Design review: a nanobody against a surface-adhesin protein E-like domain

The target is a surface-adhesin protein E-like domain-containing protein from Pseudomonadota, possibly a single domain of it. Its site consists mainly of strands and neighboring loops, with hydrophobic and polar side chains mixed together. All structures here are modeled, so every effect on binding is a prediction rather than a measurement.

Target sequence: MHKIFYLSVFFFLFPSHVFSEWNVIAENEEAKIFVDPGSIRKVDKGVKSIWALKNFKKDNRKINSRQFKLEFDCENDEFRRMIRVSFSGHFSSGLPIKDYFKPEDWRSIDDDELFKALFQKTCKKIN

Starting nanobody (VHH) sequence: QVQLQESGGGLVQPGGSLRLSCIASGRTSRLFYMGWFRQVPGKERTFVSGILLEFGMTYYVNSVKGRFTISRDRAKNTVYLQMNSLKPEDTAVYYCAAVDDVDNSNYWGQGTQVTVSS

Modelled complex:
């Protein structure tokens, strides 16, 4: 128990959760999606949650990045956004705006090409 | 309403360290973000570091990565900025900022001066 606890302490000694530890999963003309693979959690039968960063490519926007806590229903091919935090800067820099606090309704993964790509990786689909 | 009080600024030699503190008081239960910004006279306030309070996600401007660490003490409603390997270009007034999740109101402290000079 103590040795596992010391590994958690090392986490605090190095800046963690910086975007450089996140992998680009998908990209379109508007944005890239980055994920924190350490944030994946099973939250129900067939349902997983994950934190993702959507980083917009153009600088002429009021909002230049967003972080999402997402849930994916891996059995029904659906997603919902649990939390959205918008940032004025790229890579979650600047002051944030928390856009809403309750889960959205479930939606088909076909409604969003970037979240569909994230779904396939998170749910480990082999099709 | 939320009040923020910074402390820990001062004069330090290059290569030195300082630890800034920001204590939040008032209606703090709805804060979702706290962070540090800095301002050099004649320039706009710029982002240094921030933390999402419920989730522990931390962010840094590139120029401070590896040197500065943001952390918090949940019991004390306090956010810290540990600043190591300080450089003259880190000289600025450092402001604590907070954002609530009720209406995304921004709260600012009065600032604490950090001077890095040989």
């Amino acid at each position: 128990m103590h040795k596992i606890f010391y590994l958690s302490v090392f986490f605090f000694l190095f800046p963690s959760h910086v975007f450089s530890e996140w992998n680009v999963i998908a990209e379109n003309e508007e944005a890239k999606i980055f994920v924190d693979p350490g944030s994946i959690r099973k939250v129900d039968k067939g349902v997983k949650s994950i934190w993702a960063l959507k980083n917009f490519k153009k600088d002429n926007r009021k909002i230049n990045s967003r972080q999402f806590k997402l849930e994916f229903d891996c059995e029904n091919d659906e997603f919902r956004r649990m939390i959205r935090v918008s940032f004025s800067g790229h890579f979650s820099s600047g002051l944030p705006i928390k856009d809403y606090f309750k889960p959205e309704d479930w939606r088909s993964i076909d409604d969003d090409e970037l979240f569909k790509a994230l779904f396939q990786k998170t749910c480990k689909k082999i099709n | 309403q939320v009040q923020l009080q910074e402390s820990g600024g001062g004069l330090v030699q290059p290569g030195g360290s300082l630890r800034l503190s920001c204590i939040a008081s008032g209606r703090t239960s709805r804060l979702f973000y706290m962070g540090w910004f800095r301002q050099v006279p004649g320039k706009e306030r710029t982002f240094v570091s921030g933390i999402l309070l419920e989730f522990g996600m931390t962010y840094y401007v590139n120029s401070v990565k590896g040197r500065f660490t943001i952390s918090r003490d949940r019991a004390k409603n306090t956010v810290y900025l540990q600043m190591n390997s300080l450089k003259p270009e880190d000289t600025a007034v450092y402001y604590c900022a907070a954002v609530d999740d009720v209406d995304n109101s921004n709260y600012w402290g009065q600032g604490t001066q950090v001077t890095v000079s040989s």

Numbering is sequential along each chain and follows no antibody scheme. At the start, the binder's CDR1, CDR3 and framework aromatics gather around the target stretch from Ser93 to Lys98, while CDR2 reaches target Trp51, Gln67, Ile83 and Phe87. Every change is made to the template, meaning the best binder so far, and judged against it.

Trial 1 makes the change p.Ala97Lys in CDR3, where the alanine only grazes target Leu95. The predicted outcome for binding is a large decline. The variant cannot be placed reliably on the target. A long, charged side chain probably fits poorly in a small space beside a leucine.

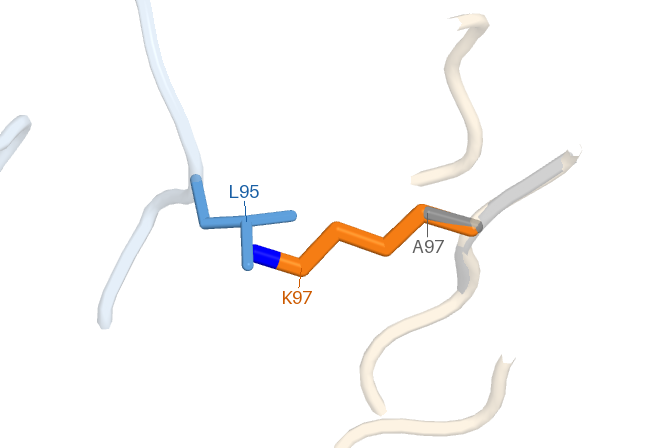
The change p.Ala97Lys near target Leu95, laid onto the template's pose, with the old side chain gray, the new one orange and target residues blue. Dashes in these pictures mark polar contacts in a single prediction; some don't hold up in repeat predictions, and the text doesn't count them.

Trial 2 is p.Tyr33Arg + p.Phe55Tyr + p.Ala97Trp. Binder Tyr33 rests on target Pro96, binder Phe55 on target Trp51 and Ile83, and binder Ala97 lies near target Leu95. What this variant does to predicted binding is reduce it sharply. No dependable pose emerges, and the three effects cannot be separated.

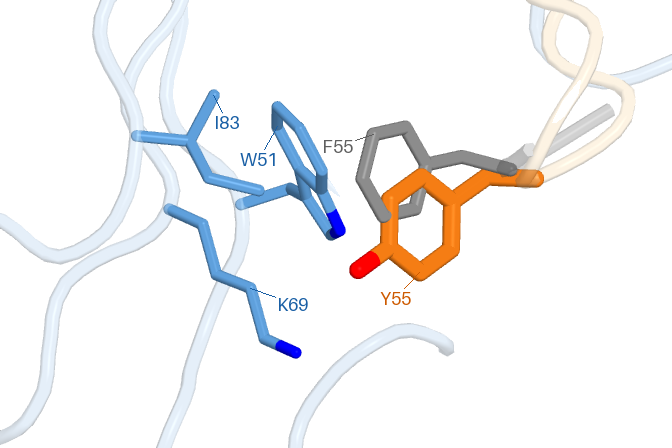
The change p.Phe55Tyr on the template's pose, with target Trp51, Lys69 and Ile83.

Trial 3, p.Phe32Ala, removes a CDR1 ring that lies against target Pro96, Ile97 and Lys98. With it, modeled binding comes out far weaker than for the template. The pose becomes uncertain, likely because a methyl group covers too little of that surface.

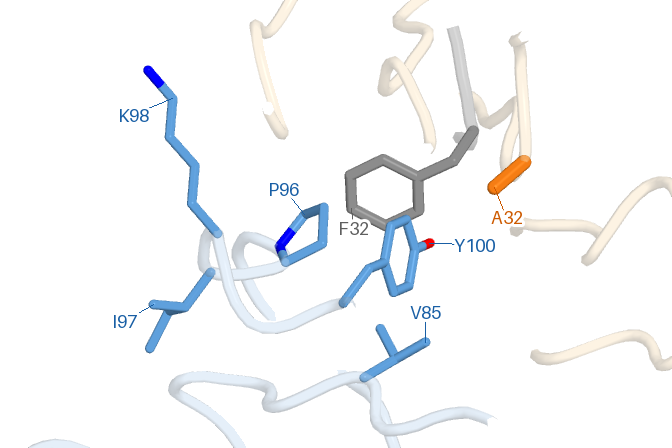
The change p.Phe32Ala, with target Pro96, Ile97 and Lys98.

Trial 4 is p.Phe32Met + p.Tyr33His + p.Phe55Leu. The first two rings share target Pro96, and the third meets target Trp51 and Ile83. Modeling suggests that the combination greatly loosens binding. Without a trustworthy pose, the cost of altering three aromatic contacts cannot be divided among them.

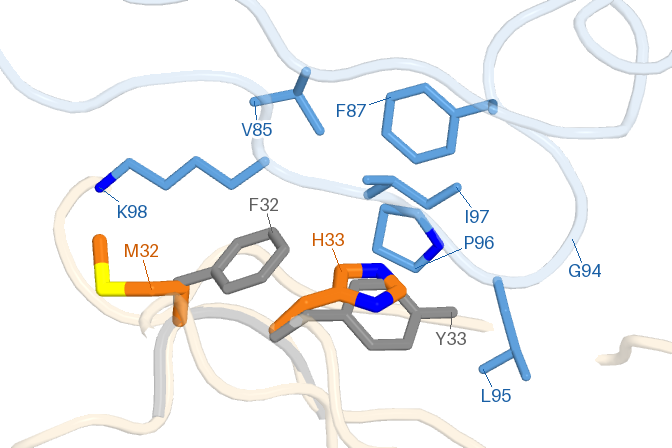
The changes p.Phe32Met + p.Tyr33His on the template's pose, with target Gly94 through Lys98.

Trial 5 tests p.Leu52Arg + p.Val99Tyr + p.Asn106Thr. The leucine skims target Gln67, Val85 and Phe87, the valine sits on target Pro96, and the asparagine brushes target Leu95. The predicted verdict is a large loss. Crowding by arginine or tyrosine is plausible, but there is no reliable complex to show it.

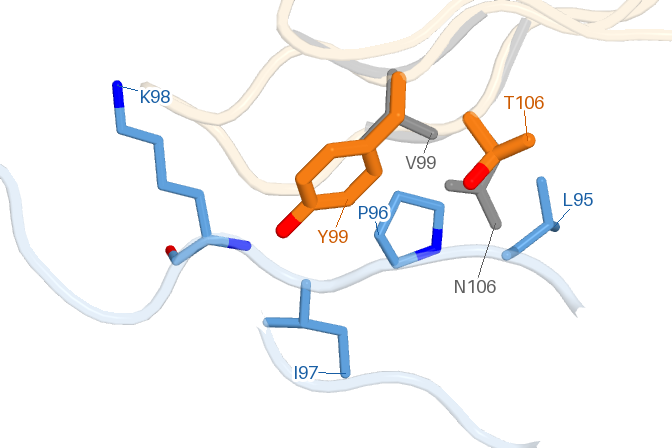
The changes p.Val99Tyr + p.Asn106Thr on the template's pose, with target Leu95 through Lys98.

Trial 6 makes the changes p.Phe32Asp + p.Tyr59Asn + p.Asp101Lys. Binder Phe32 covers target Pro96 through Lys98. Binder Tyr59 hydrogen-bonds to target Gln67 and touches target Phe87 and Ser92, and binder Asp101 forms a salt bridge with target Lys98. The expected outcome for binding is a decline. The pose is unresolved, though losing two rings and setting lysine opposite lysine could both contribute.

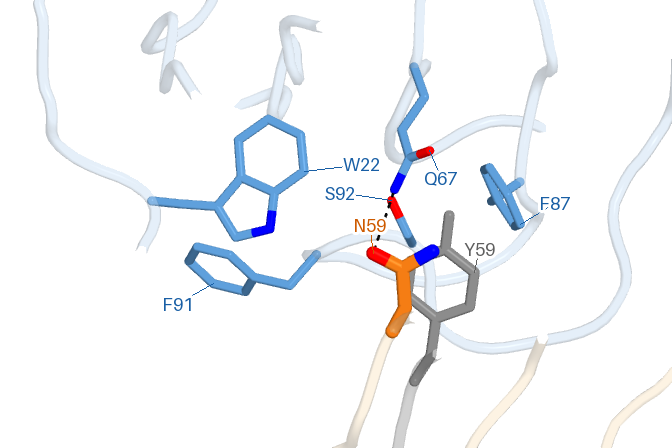
The change p.Tyr59Asn, with target Gln67, Phe87 and Ser92.

Trial 7 is p.Tyr33Glu alone, replacing a CDR1 ring that rests on target Pro96. Its effect on predicted binding is to reduce it greatly. The model settles on no clear pose. Aromatic rings stack well against proline, and a carboxylate is probably a poor substitute on this nonpolar patch.

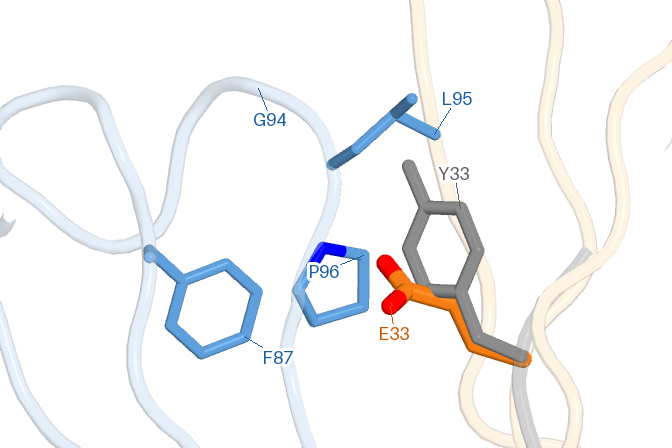
The change p.Tyr33Glu on the template's pose, with target Phe87, Gly94, Leu95 and Pro96.

Trial 8, p.Phe32Met, returns to the ring against target Pro96, Ile97 and Lys98. With methionine, computed binding comes out about equal to the template's, and the change is not carried forward. Binder Met32 keeps target Pro96 and Lys98 but gives up Ile97. Set beside the alanine result, this suggests that the position needs hydrophobic bulk more than aromaticity. It also points to the other two changes as the likelier trouble in trial 4.

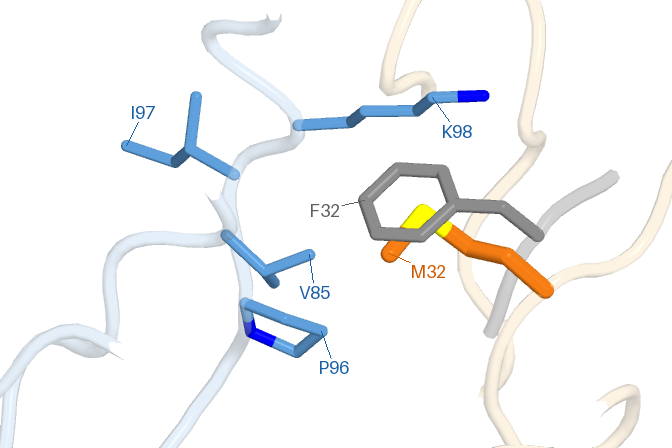
The change p.Phe32Met, with target Val85, Pro96, Ile97 and Lys98.

Trial 9, p.Tyr33Leu, puts an aliphatic side chain in place of the tyrosine on target Pro96. The modeling suggests that this loosens binding substantially. No credible pose remains. Since leucine and glutamate both do badly, hydrophobicity alone seems insufficient here, and the tyrosine's flat shape or reach may be what counts.

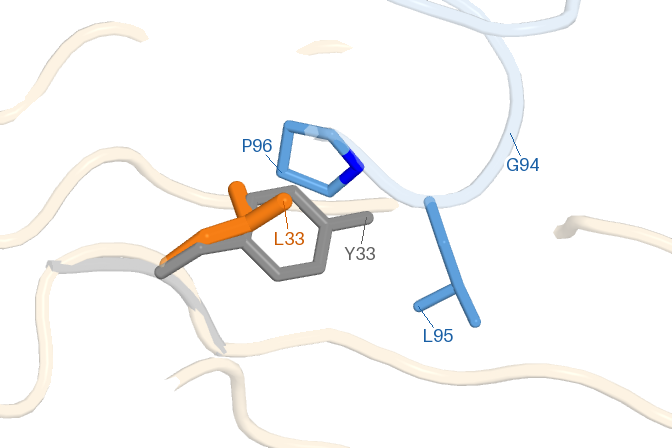
The change p.Tyr33Leu on the template's pose, with target Gly94, Leu95 and Pro96.

Trial 10 tests p.Tyr33Gly + p.Tyr59Lys + p.Asp101Glu. On the target, the first old residue touches Pro96, the second Gln67, Phe87 and Ser92, and the third Lys98. The computed verdict is a heavy loss. New contacts cannot be assigned. Removing binder Tyr33 may be enough to explain the result, given the single changes at that position.

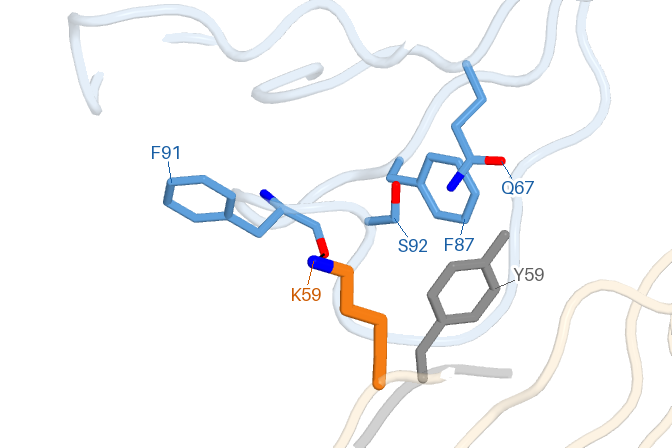
The change p.Tyr59Lys, with target Gln67, Phe87, Phe91 and Ser92.

Trial 11 makes the changes p.Phe32Trp + p.Tyr33Asp + p.Tyr59Phe, altering both rings on target Pro96 and the tyrosine that hydrogen-bonds to target Gln67. The predicted outcome is a steep decline in binding. The binder's placement is uncertain. An acid at binder position 33 echoes trial 7, so the result says little about the other two changes.

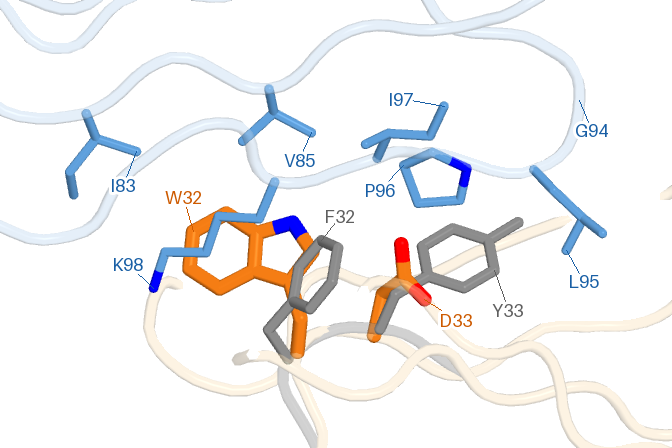
The changes p.Phe32Trp + p.Tyr33Asp on the template's pose, with target Gly94 through Lys98.

Trial 12 is p.Met57Arg in CDR2, where the methionine lies against target His17 and Trp22. What this variant does to predicted binding is improve it, and it becomes the template. The pose shifts, and binder Arg57 forms a salt bridge with target Asp36, lies against target Trp51 and hydrogen-bonds to target Gln67. Binder Tyr59 loses its own hydrogen bond to that glutamine. Arginine probably suits this spot because one long side chain can serve an acid, an aromatic ring and an amide together.

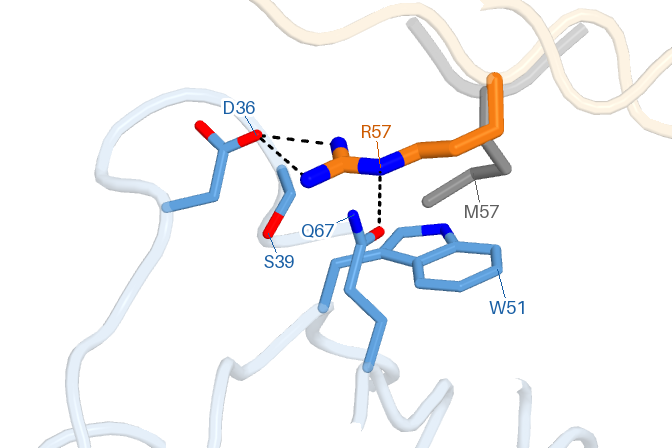
The change p.Met57Arg, with the old binder laid onto the new pose beside target Asp36, Trp51 and Gln67.

Trial 13 is p.Phe55Asp + p.Tyr59Phe + p.Asn106Asp. In the shifted template, the phenylalanine touches target Ile83, the tyrosine target Gln67, Phe87 and Ser92, and the asparagine target Leu95. With these changes, modeled binding comes out stronger, and all three join Arg57 in the template. Each new residue keeps its predecessor's contacts, and binder Asp55 adds a salt bridge with target Lys69. Elsewhere, binder Phe47 gains contact with target Gly94, while binder Asp101 loses its bridge to target Lys98. The new charge pair is a plausible contributor, but this trial alone cannot assign credit.

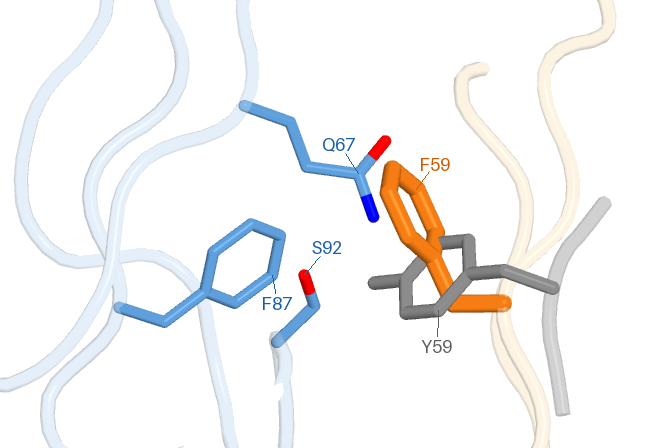
The change p.Tyr59Phe, with target Gln67, Phe87 and Ser92.

Trial 14 is p.Phe32Lys + p.Tyr33Val + p.Val99Asn. Binder Phe32 now meets target Pro96, Asp99 and Phe101, while binder Tyr33 and Val99 both cover target Leu95 and Pro96. Modeling suggests that the set loosens binding severely. It yields no reliable pose, probably because much of the nonpolar surface around the proline is stripped away at once.

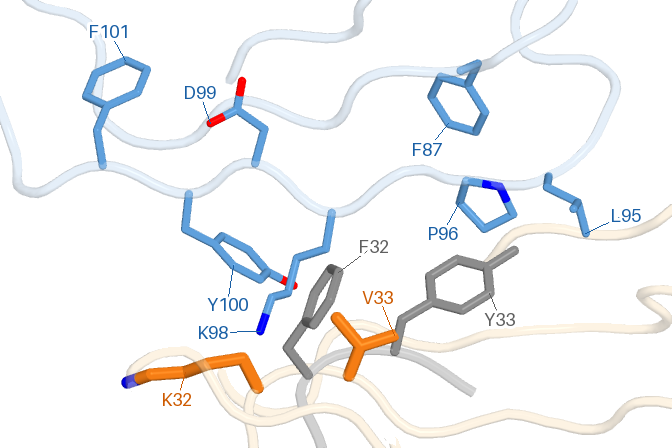
The changes p.Phe32Lys + p.Tyr33Val, with target Leu95, Pro96, Asp99 and Phe101.

Trial 15 tests p.Phe59Tyr, restoring the hydroxyl to the ring against target Gln67, Phe87 and Ser92. The predicted verdict is a loss, so binder Phe59 stays. Tyrosine touches the same residues without recovering its hydrogen bond, and binder Phe47 loses contact with target Gly94. With binder Arg57 bonding to the glutamine, the hydroxyl may pay for partial burial and get nothing back. This reversal supports a contribution from p.Tyr59Phe in trial 13.

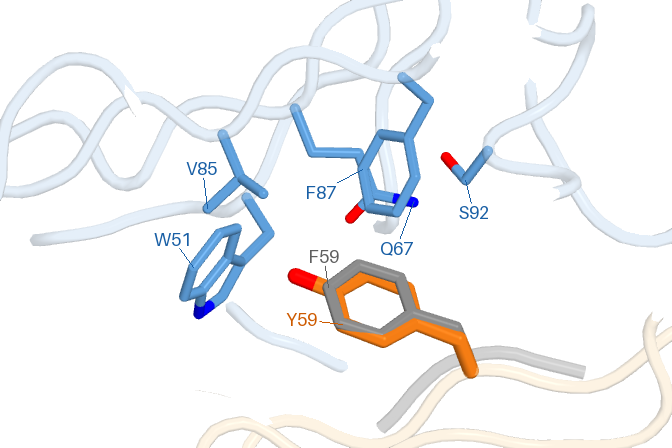
The change p.Phe59Tyr, with target Trp51, Gln67, Phe87 and Ser92.

Trial 16 makes the change p.Asp55Ile, where the aspartate pairs with target Lys69 and touches target Ile83. The expected outcome for binding is a large decline. Isoleucine gives up both contacts and leans on target Trp51 instead. Binder Leu52 loses that tryptophan, and binder Val99 loses target Leu95. The salt bridge therefore seems to help position the wider interface in a way that this hydrophobic replacement cannot.

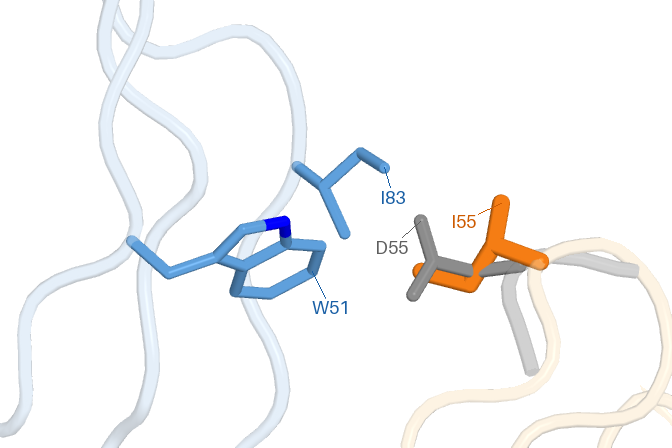
The change p.Asp55Ile, with the old binder laid onto the new pose beside target Trp51 and Ile83.

Trial 17 is p.Tyr33Arg + p.Leu52Ile + p.Asp55Ser. The tyrosine covers target Leu95 and Pro96, the leucine target Trp51 and Val85, and the aspartate meets target Lys69 and Ile83. The variant's effect on computed binding is to reduce it drastically. Its pose is undetermined. Binder positions 33 and 55 are each sensitive alone, so the effect of the isoleucine remains unknown.

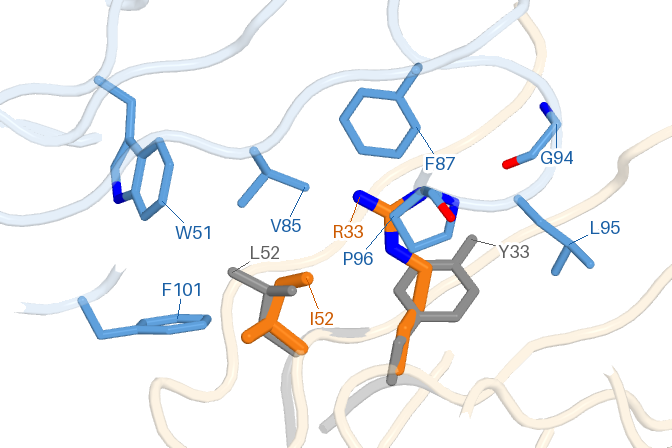
The changes p.Tyr33Arg + p.Leu52Ile on the template's pose, with target Trp51, Val85, Leu95 and Pro96.

Trial 18 is p.Phe32Ala + p.Leu52His + p.Arg57Thr. The phenylalanine touches target Pro96, Asp99 and Phe101, the leucine target Trp51 and Val85, and the arginine target Asp36, Trp51 and Gln67. With these changes, predicted binding comes out much weaker than for the template. No firm pose is found. Lost bulk at binder position 32 and lost charge at 57 are both likely causes, though neither is isolated here.

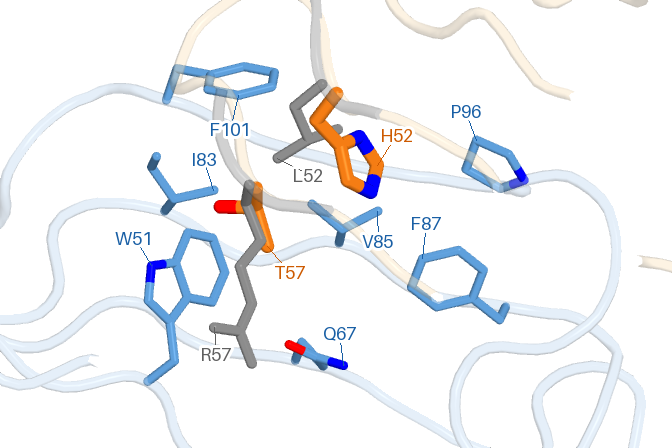
The changes p.Leu52His + p.Arg57Thr on the template's pose, with target Trp51, Gln67 and Val85.

The best design overall is the template from trial 13, which carries p.Phe55Asp + p.Met57Arg + p.Tyr59Phe + p.Asn106Asp. It is predicted to bind far better than the starting nanobody, and its interface is modeled with confidence.

Final sequence: QVQLQESGGGLVQPGGSLRLSCIASGRTSRLFYMGWFRQVPGKERTFVSGILLEDGRTFYVNSVKGRFTISRDRAKNTVYLQMNSLKPEDTAVYYCAAVDDVDNSDYWGQGTQVTVSS

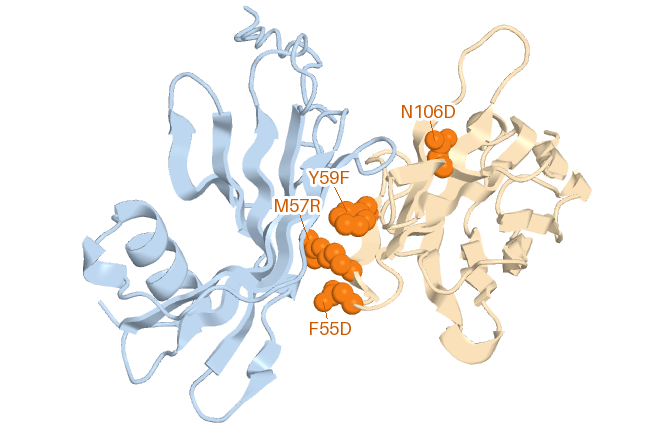
The whole final complex, with the target pale blue, the binder pale orange and side chains that differ from the start shown as orange spheres.

The predictions favor a binder that wraps target Leu95 and Pro96 in nonpolar surface. Binder position 33 is best left as tyrosine, since every variant replacing it fares far worse. Position 32 needs a sizeable hydrophobic side chain, with methionine about as good as phenylalanine in the starting pose. Binder Val99 and the framework rings Phe37 and Phe47 complete the cover over target Ser93 through Pro96. Binder Asp106 touches target Leu95, binder Asn104 hydrogen-bonds to the backbone of target Ile97, and binder Lys65 pairs with target Glu21, but none of these supporting residues is tested alone.

In CDR2, the predictions favor matched charges beside hydrophobic packing: arginine at 57 for target Asp36, Trp51 and Gln67, and aspartate at 55 for target Lys69. With those in place, phenylalanine is preferred to tyrosine at 59, and binder Leu52 sits against target Trp51 and Val85. The changes to avoid are lysine at binder position 97, alanine at 32, acidic or aliphatic replacements at 33, and trading the aspartate at 55 for a hydrophobic residue such as isoleucine.